The target was the bacterial ATP-dependent Clp protease adaptor ClpS.

Target sequence: MASADVETIAPPKTREKKSQKDKSTPKLIPRYNVVLLDDDDHTYDYVIEMLRKLFGHSRETAFQMACEVDATGRVIVYTATKERAEFKRDQIHAYGADWRIPHCQGSMSAIIEPAEPEGL

Starting nanobody, numbered sequentially along the chain: QLQLVESGGGLVQPGGSLRLSCEASGFTFSTYHMGWYRQAPGKQRELVAFIFNSGFTIYADSVKGRFTISRDNAKNTVYLQMNSLRPEDTAIYYCATFSPFSSIGGGEGFYWGKGTPVTVSS

Folding the sequences together gives this model.
């Protein structure tokens, strides 16, 4: 936890300050955001259902993302390696039309863009 | 035509309770989603609690366990029971609604009430 050192049955403390969790250097792999774009042809309920299904977001998170895309025109819904982000963008593009809007002809649009400006 | 009228706000001591009500008119209440948002001075409006037409509820992390949203479709009213109030809960509380058919991107996602002020201070 942020305030706890994994409390309880933690591994033995090391004798040096270099003790740490070995991480396989995620910052060496470029990260990309999947960005959902708004349009008038999809409802809030569609966006919530899609984000929960495709990304596993909680209902609360998906609702907040729907509000953000409505208010600003775009929302970052996922961040991953380039290949994973492209796969998820393609899943958005394949998700299908919103049955609640009779003139809706297909999926929402999404793009990918570089994420953290780490070593721009 | 669509109207949302909040009531129940006021001044309360820390640890106290208030119950906000929002009476709705001008639409088929049972089909709309309802919620409570709040805005403190100098801050953006934030979600407090939301209840879908199905009865499913969502809460902000800061209020989980202290606040309860509920709705009474027979009275066209949504409630927010606020317990264990803290000074940081001080804000204007707004009732909000949208239909399940409201589109994103249209600029009219939500309809808002005028707000009811809540002040928590000793």
């Amino acid at each position: 936890m942020a305030s706890a050192d994994v409390e309880t049955i933690a591994p033995p403390k090391t004798r040096e300050k270099k003790s740490q969790k070995d991480k396989s250097t995620p910052k060496l792999i470029p990260r990309y955001n999947v960005v959902l774009l708004d349009d008038d042809d999809h409802t809030y309920d569609y966006v919530i259902e899609m984000l929960r299904k495709l990304f596993g977001h909680s209902r609360e998170t998906a609702f907040q993302m729907a509000c953000e895309v409505d208010a600003t025109g775009r929302v970052i819904v996922y961040t991953a390696t380039k290949e994973r982000a492209e796969f998820k963008r393609d899943q958005i593009h394949a998700y299908g039309a919103d049955w609640r809007i009779p003139h809706c002809q297909g999926s929402m649009s999404a793009i990918i863009e570089p994420a953290e400006p780490e070593g721009l | 035509q669509l109207q949302l009228v909040e009531s129940g706000g006021g001044l309360v001591q820390p640890g106290g309770s208030l119950r906000l009500s929002c009476e709705a008119s001008g639409f088929t209440f049972s089909t709309y989603h309802m919620g409570w948002y709040r805005q403190a001075p100098g801050k953006q409006r934030e979600l407090v609690a939301f209840i879908f037409n199905s009865g499913f509820t969502i809460y902000a992390d800061s209020v989980k366990g202290r606040f309860t949203i509920s709705r009474d479709n027979a009275k066209n009213t949504v409630y927010l029971q606020m317990n264990s109030l803290r000074p940081e809960d001080t804000a204007i509380y707004y009732c909000a609604t949208f239909s399940p058919f409201s589109s994103i991107g249209g600029g009219e996602g939500f309809y808002w009430g005028k707000g009811t002020p809540v002040t928590v201070s000793s």

All structures and effects on binding described here were computed, and none was measured.

## Candidate 1: S103R

The first replacement, S103R in the binder's CDR3, was expected to leave affinity about where it was. The serine had rested against D40 of the target. Arginine formed a hydrogen bond to the backbone of that residue and reached across to target I101.

A positive charge beside an aspartate looks attractive, but the model showed no salt bridge. The new contacts may only have offset the cost of holding a long, flexible side chain still. The starting design remained the parent, the best design so far and the basis for the next comparison.

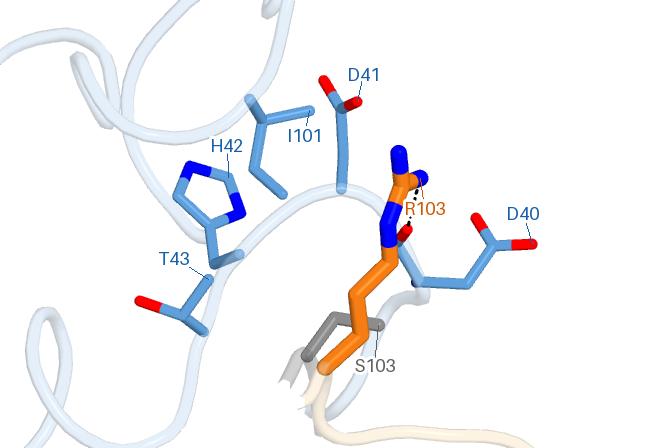
S103R near target D40, H42, T43 and I101 (blue), with the old side chain (gray) overlaid on the pose of the new one (orange). In every panel, a dashed line is a polar contact in that particular model; a bond that most other predictions lack is treated as absent in the text.

## Candidate 2: F56N

In CDR2, F56N made no appreciable difference to predicted affinity. The binder's phenylalanine had lain against target R59, and asparagine stayed in contact with the same residue.

Aromatic rings often pair well with arginine, yet a small polar amide did about as well here. That suggested the ring itself contributed little. With nothing gained, the parent kept F56.

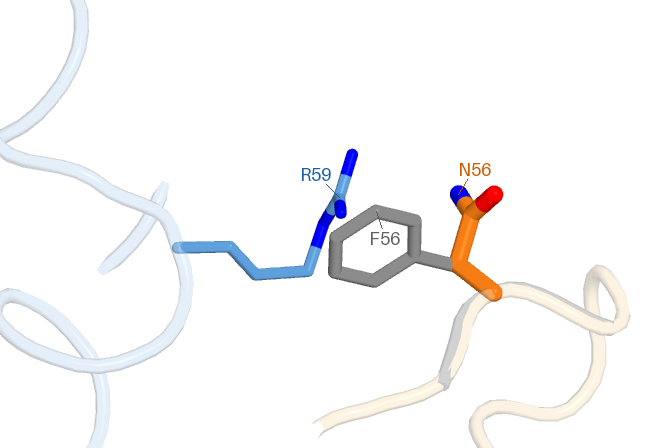
F56N beside target R59, with the old binder laid onto the new pose.

## Candidate 3: Y59N

Y59N, at the end of the binder's CDR2, was expected to reduce affinity. The tyrosine had only grazed target E60. The variant could not be placed on the target with confidence, so the contacts of the asparagine were unknown.

Such a faint original contact did not explain the loss. The tyrosine may have supported the nanobody's own structure next to binder I58, which lay against target E60 and F63. The replacement was dropped.

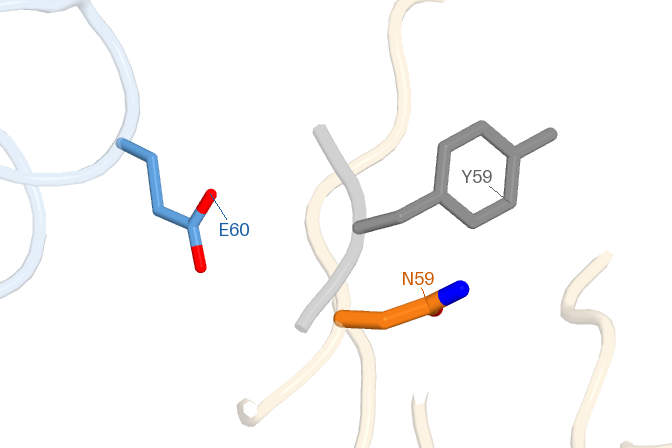
Y59N on the binder, shown with target E60.

## Candidate 4: F101L and I104S

This candidate combined F101L and I104S in CDR3, and the pair was expected to reduce affinity. In the parent, binder F101 leaned on target W99 and R100. Binder I104 nestled among target D38, Y44, V47, D70 and M108, while its backbone formed a hydrogen bond with the backbone of target H42. No reliable pose emerged for the variant.

Serine is small and polar, and would probably fill the isoleucine's space poorly. Leucine also removed an aromatic ring at position 101, however, so the loss could not be assigned to either replacement alone. Neither was kept.

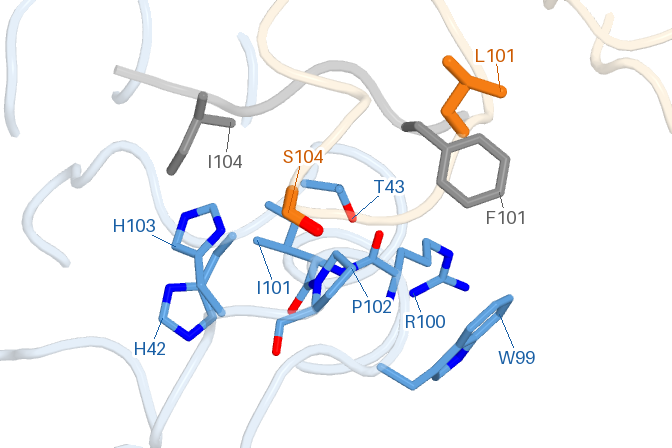
F101L and I104S laid onto the earlier design's pose, with target residues including H42, T43, W99 and R100.

## Candidate 5: S54D

Putting an acid into CDR2 with S54D was expected to enhance affinity. The serine had made no lasting contact with the target, whereas aspartate formed a salt bridge with target R59. Contacts also appeared in CDR3, where binder S103 hydrogen-bonded to the backbone of target D40 and binder I104 reached target V69.

The simplest reading was that an idle position now supplied a negative charge opposite a positive one, although the adjustments in CDR3 may have helped too. The candidate carrying D54 became the parent.

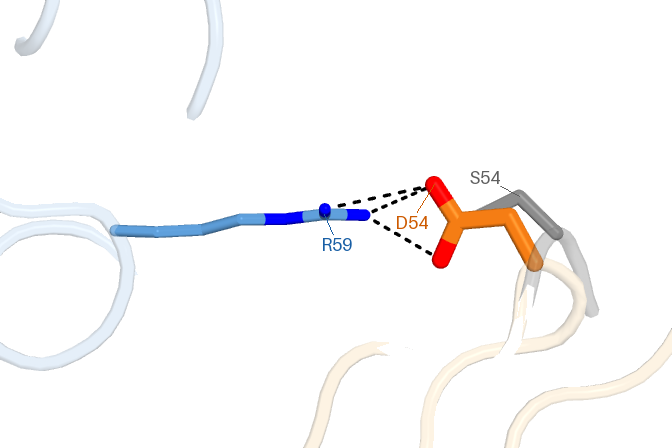
S54D and target R59 in close-up.

## Candidate 6: F110L

A reduction in affinity was predicted for F110L, late in CDR3. The binder's phenylalanine had sat against target Y44, but leucine held no steady contact with the target. Binder F98 also lost its contact with target F63.

Leucine is hydrophobic too, but it is shorter and lacks a flat aromatic face. The ring was probably needed to reach the target's tyrosine, and may also have helped to position binder F98. F110 stayed.

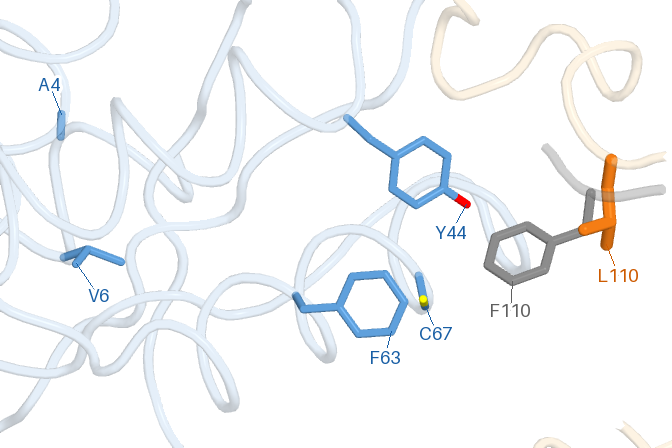
F110L with target residues including Y44, F63 and C67.

## Candidate 7: F98L

The same exchange elsewhere in CDR3, F98L, was expected to enhance affinity greatly. Phenylalanine had touched both Y44 and F63 of the target, while leucine kept only the contact with Y44.

The contacts alone did not account for so large a gain. One possibility was crowding: binder F50, F52 and I58 already gathered around target F63, and leucine may have let them settle better while still covering target Y44. Touching more of the target did not necessarily mean a better fit. L98 joined D54 in the new parent.

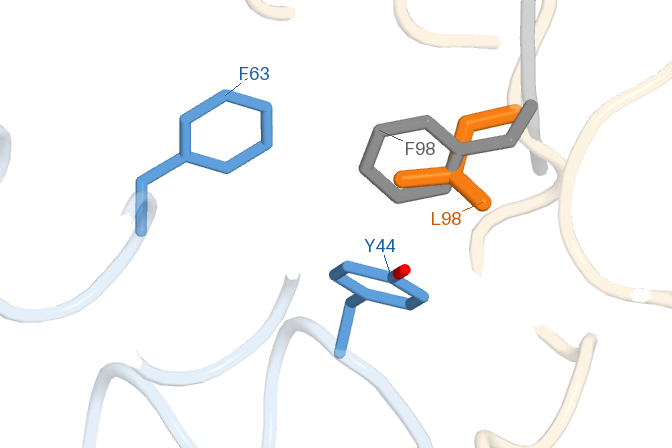
F98L alongside target Y44 and F63.

## Candidate 8: F50R

F50R, at the start of CDR2, was expected to reduce affinity sharply. Arginine lay against target F63, just as the phenylalanine had. The variant even gained contacts elsewhere, with binder H33 resting on target D45 and a backbone hydrogen bond linking binder S102 to target Y44.

The likely problem was the chemistry at position 50. Arginine can lay its carbon stem against a ring, but it also brings a charge that is costly to shield from water, and no salt bridge appeared in compensation. The parent kept F50.

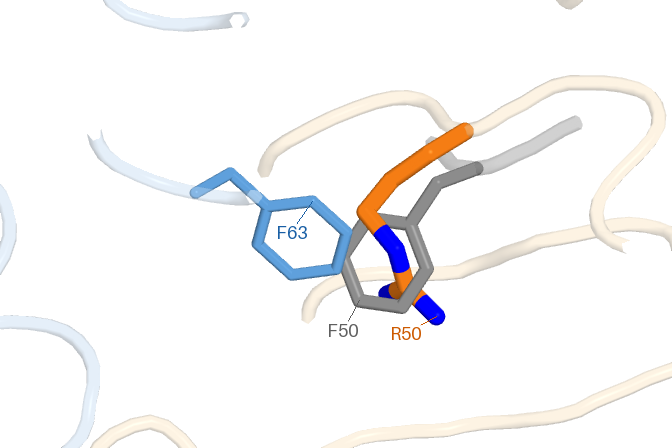
F50R next to target F63.

## Candidate 9: F50L and I58R

Together, the CDR2 replacements F50L and I58R were predicted to reduce affinity by a wide margin. Both original side chains had pressed against target F63, and binder I58 had also touched target E60. The variant's pose was too uncertain for its contacts to be read.

An arginine near a glutamate could in principle form a salt bridge. Here, shrinking one hydrophobic side chain and putting a charge on the other may have spoiled the surface that received target F63. The share of each replacement was unknown, and both were discarded.

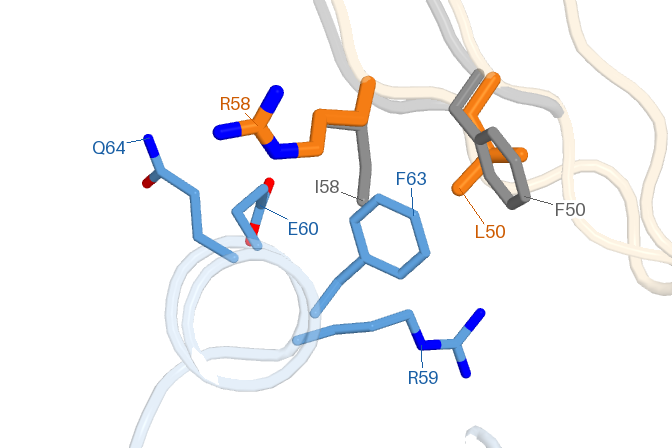
F50L and I58R with target R59, E60, F63 and Q64.

## Candidate 10: S103G and I104L

The neighbouring CDR3 replacements S103G and I104L were jointly expected to enhance affinity. Binder S103 had touched target D40 and hydrogen-bonded to its backbone, whereas glycine only brushed target D40, H42, T43 and I101. Leucine at 104 kept the isoleucine's contacts with target D38, Y44 and D70, along with the backbone hydrogen bond to target H42, but no longer met target V47. Binder F101 also eased away from target R100.

These thinner contacts did not explain the improvement. Glycine allows backbone angles that other residues resist, and leucine branches farther from the backbone than isoleucine, so the loop may have sat with less strain. Neither replacement was tested alone, and both passed into the new parent.

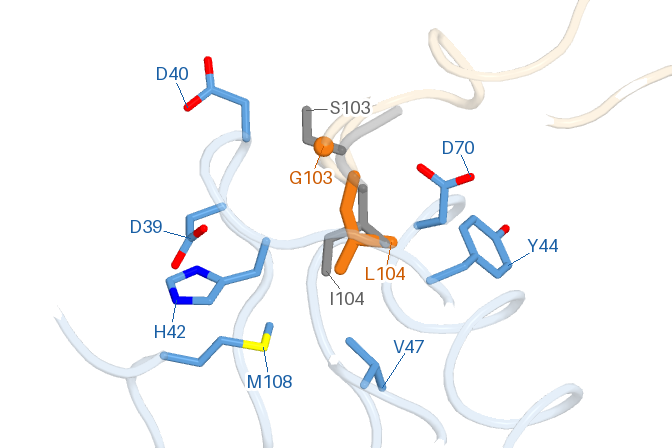
S103G and I104L among target residues including D40, H42, Y44, V47 and D70.

## Candidate 11: L98W

A steep reduction in affinity was expected from L98W in CDR3. Where leucine had touched only target Y44, tryptophan spanned target Y44 and F63. Binder F101 also regained its contact with target R100.

Tryptophan thus reproduced the contacts of the earlier phenylalanine, and it too fared far worse than leucine. This fitted the idea that a bulky ring at position 98 crowded the aromatic cluster around it. L98 was retained.

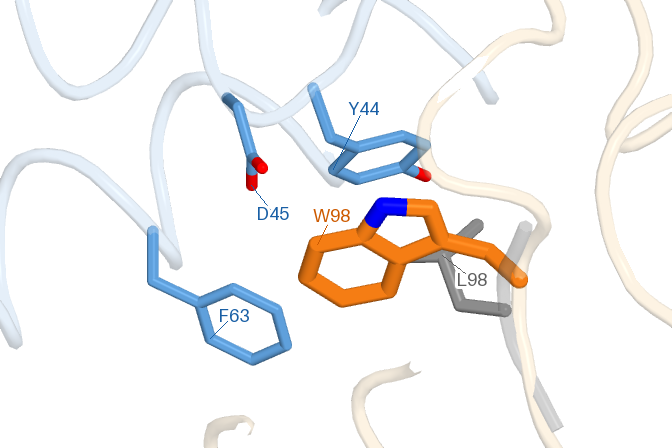
L98W with target Y44, D45 and F63.

## Candidate 12: L104N

L104N, in the middle of CDR3, was expected to reduce affinity. Asparagine preserved the backbone hydrogen bond with target H42 and the contacts with target Y44 and D70. It lost target D38 and picked up target V47.

The two side chains are similar in size and branch at the same point, which made polarity the likely cause. An amide tucked against tyrosine and valine gives up its bonds to water, and this one showed no side-chain hydrogen bond to the target in return. The parent kept L104.

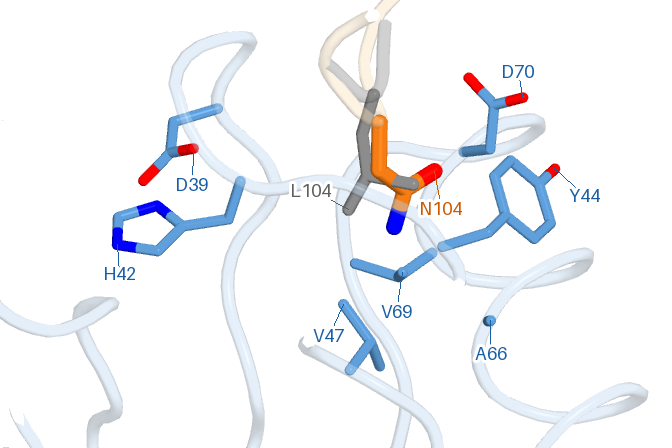
L104N amid target residues including H42, Y44, V47 and D70.

## Candidate 13: L98I

Swapping leucine for its isomer with L98I in CDR3 was predicted to reduce affinity. Isoleucine kept the contact with target Y44 and added target F63, while binder L104 came into contact with target V47.

Bulk could not be the explanation, since the two side chains are the same size. Isoleucine branches next to the backbone, and that shape may have fitted less comfortably. Phenylalanine, tryptophan and isoleucine all reached target F63 from this position and all trailed leucine, although that did not prove the contact itself was harmful. The parent was unchanged.

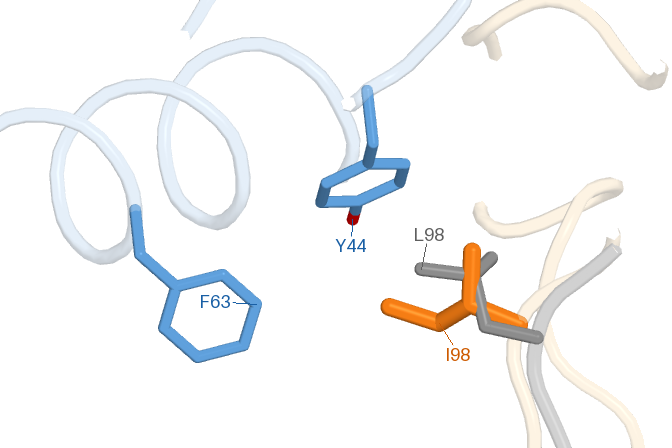
L98I shown with target Y44 and F63.

## Candidate 14: F50Y

F50Y added a single hydroxyl group to CDR2 and was expected to reduce affinity substantially. Tyrosine maintained the phenylalanine's contact with target F63, and binder F101 settled back against target R100.

Nothing in those contacts revealed the penalty. The hydroxyl made no hydrogen bond to the target, so it may have been stranded in a tight, nonpolar space. Together with F50R, the result suggested that this position tolerated extra length or polarity poorly. F50 again stayed.

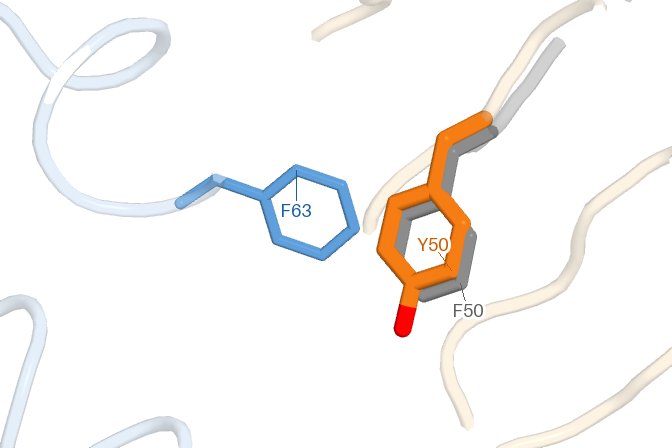
F50Y beside target F63.

## Candidate 15: D54I and F101V

Pairing D54I in CDR2 with F101V in CDR3 was expected to reduce affinity. Isoleucine gave up the aspartate's salt bridge and merely skimmed target R59. At binder position 101, valine made the same glancing contacts as phenylalanine with target T43, R100 and I101.

The lost charge pair was the more obvious suspect, given the earlier result for S54D alone. A contribution from F101V could not be excluded, and neither replacement was adopted.

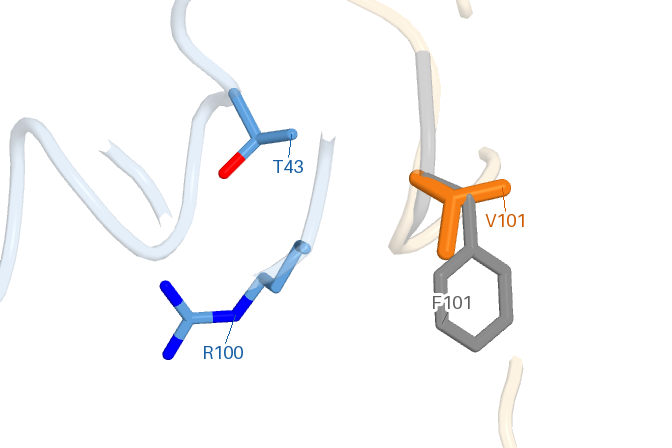
F101V near target T43 and R100.

## What the predictions favored

The best design overall was candidate 10, which carried S54D, F98L, S103G and I104L. Together, these replacements were expected to enhance affinity greatly over the starting nanobody, and the interface was modelled with confidence.

Final sequence: QLQLVESGGGLVQPGGSLRLSCEASGFTFSTYHMGWYRQAPGKQRELVAFIFNDGFTIYADSVKGRFTISRDNAKNTVYLQMNSLRPEDTAIYYCATLSPFSGLGGGEGFYWGKGTPVTVSS

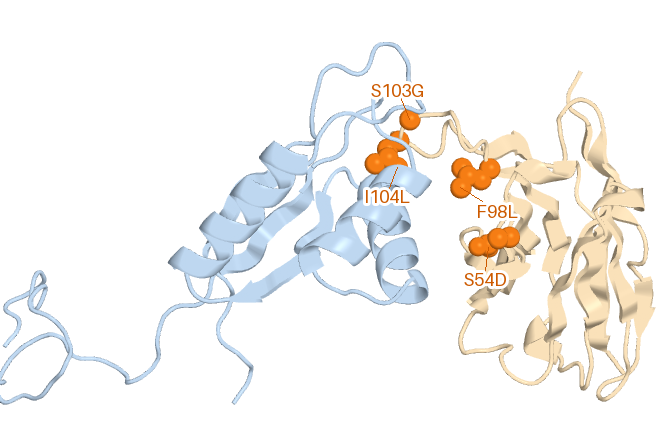
The whole final complex, with the target in pale blue, the binder in pale orange and the side chains that differ from the start as orange spheres.

The predictions favored a binder that met the target's helical residues Y44 and F63 with well-fitted hydrophobic side chains. Binder F50, F52 and I58 surrounded target F63, and phenylalanine was strongly preferred among the residues tried at position 50. Against target Y44, the preferred residues were leucine at binder position 98, phenylalanine at 110 and a nonpolar side chain at 104, where the best combination was leucine preceded by glycine.

Polar contacts framed this core. An aspartate was favored at binder position 54, opposite target R59. In the final model, binder K64 also paired with target E60, binder H33 hydrogen-bonded to target D45, and the backbone of binder residues 104 to 107 bonded to target H42 and D70, although the importance of these contacts was not tested separately. Binder positions 56 and 103 appeared more forgiving.

The predictions argued against charge or a hydroxyl at binder position 50, a ring or isoleucine at 98, a polar side chain at 104, and giving up the rings at 59 and 110 for the smaller residues tried. They favored side chains whose shape and polarity suited the site, even when an alternative touched more of the target.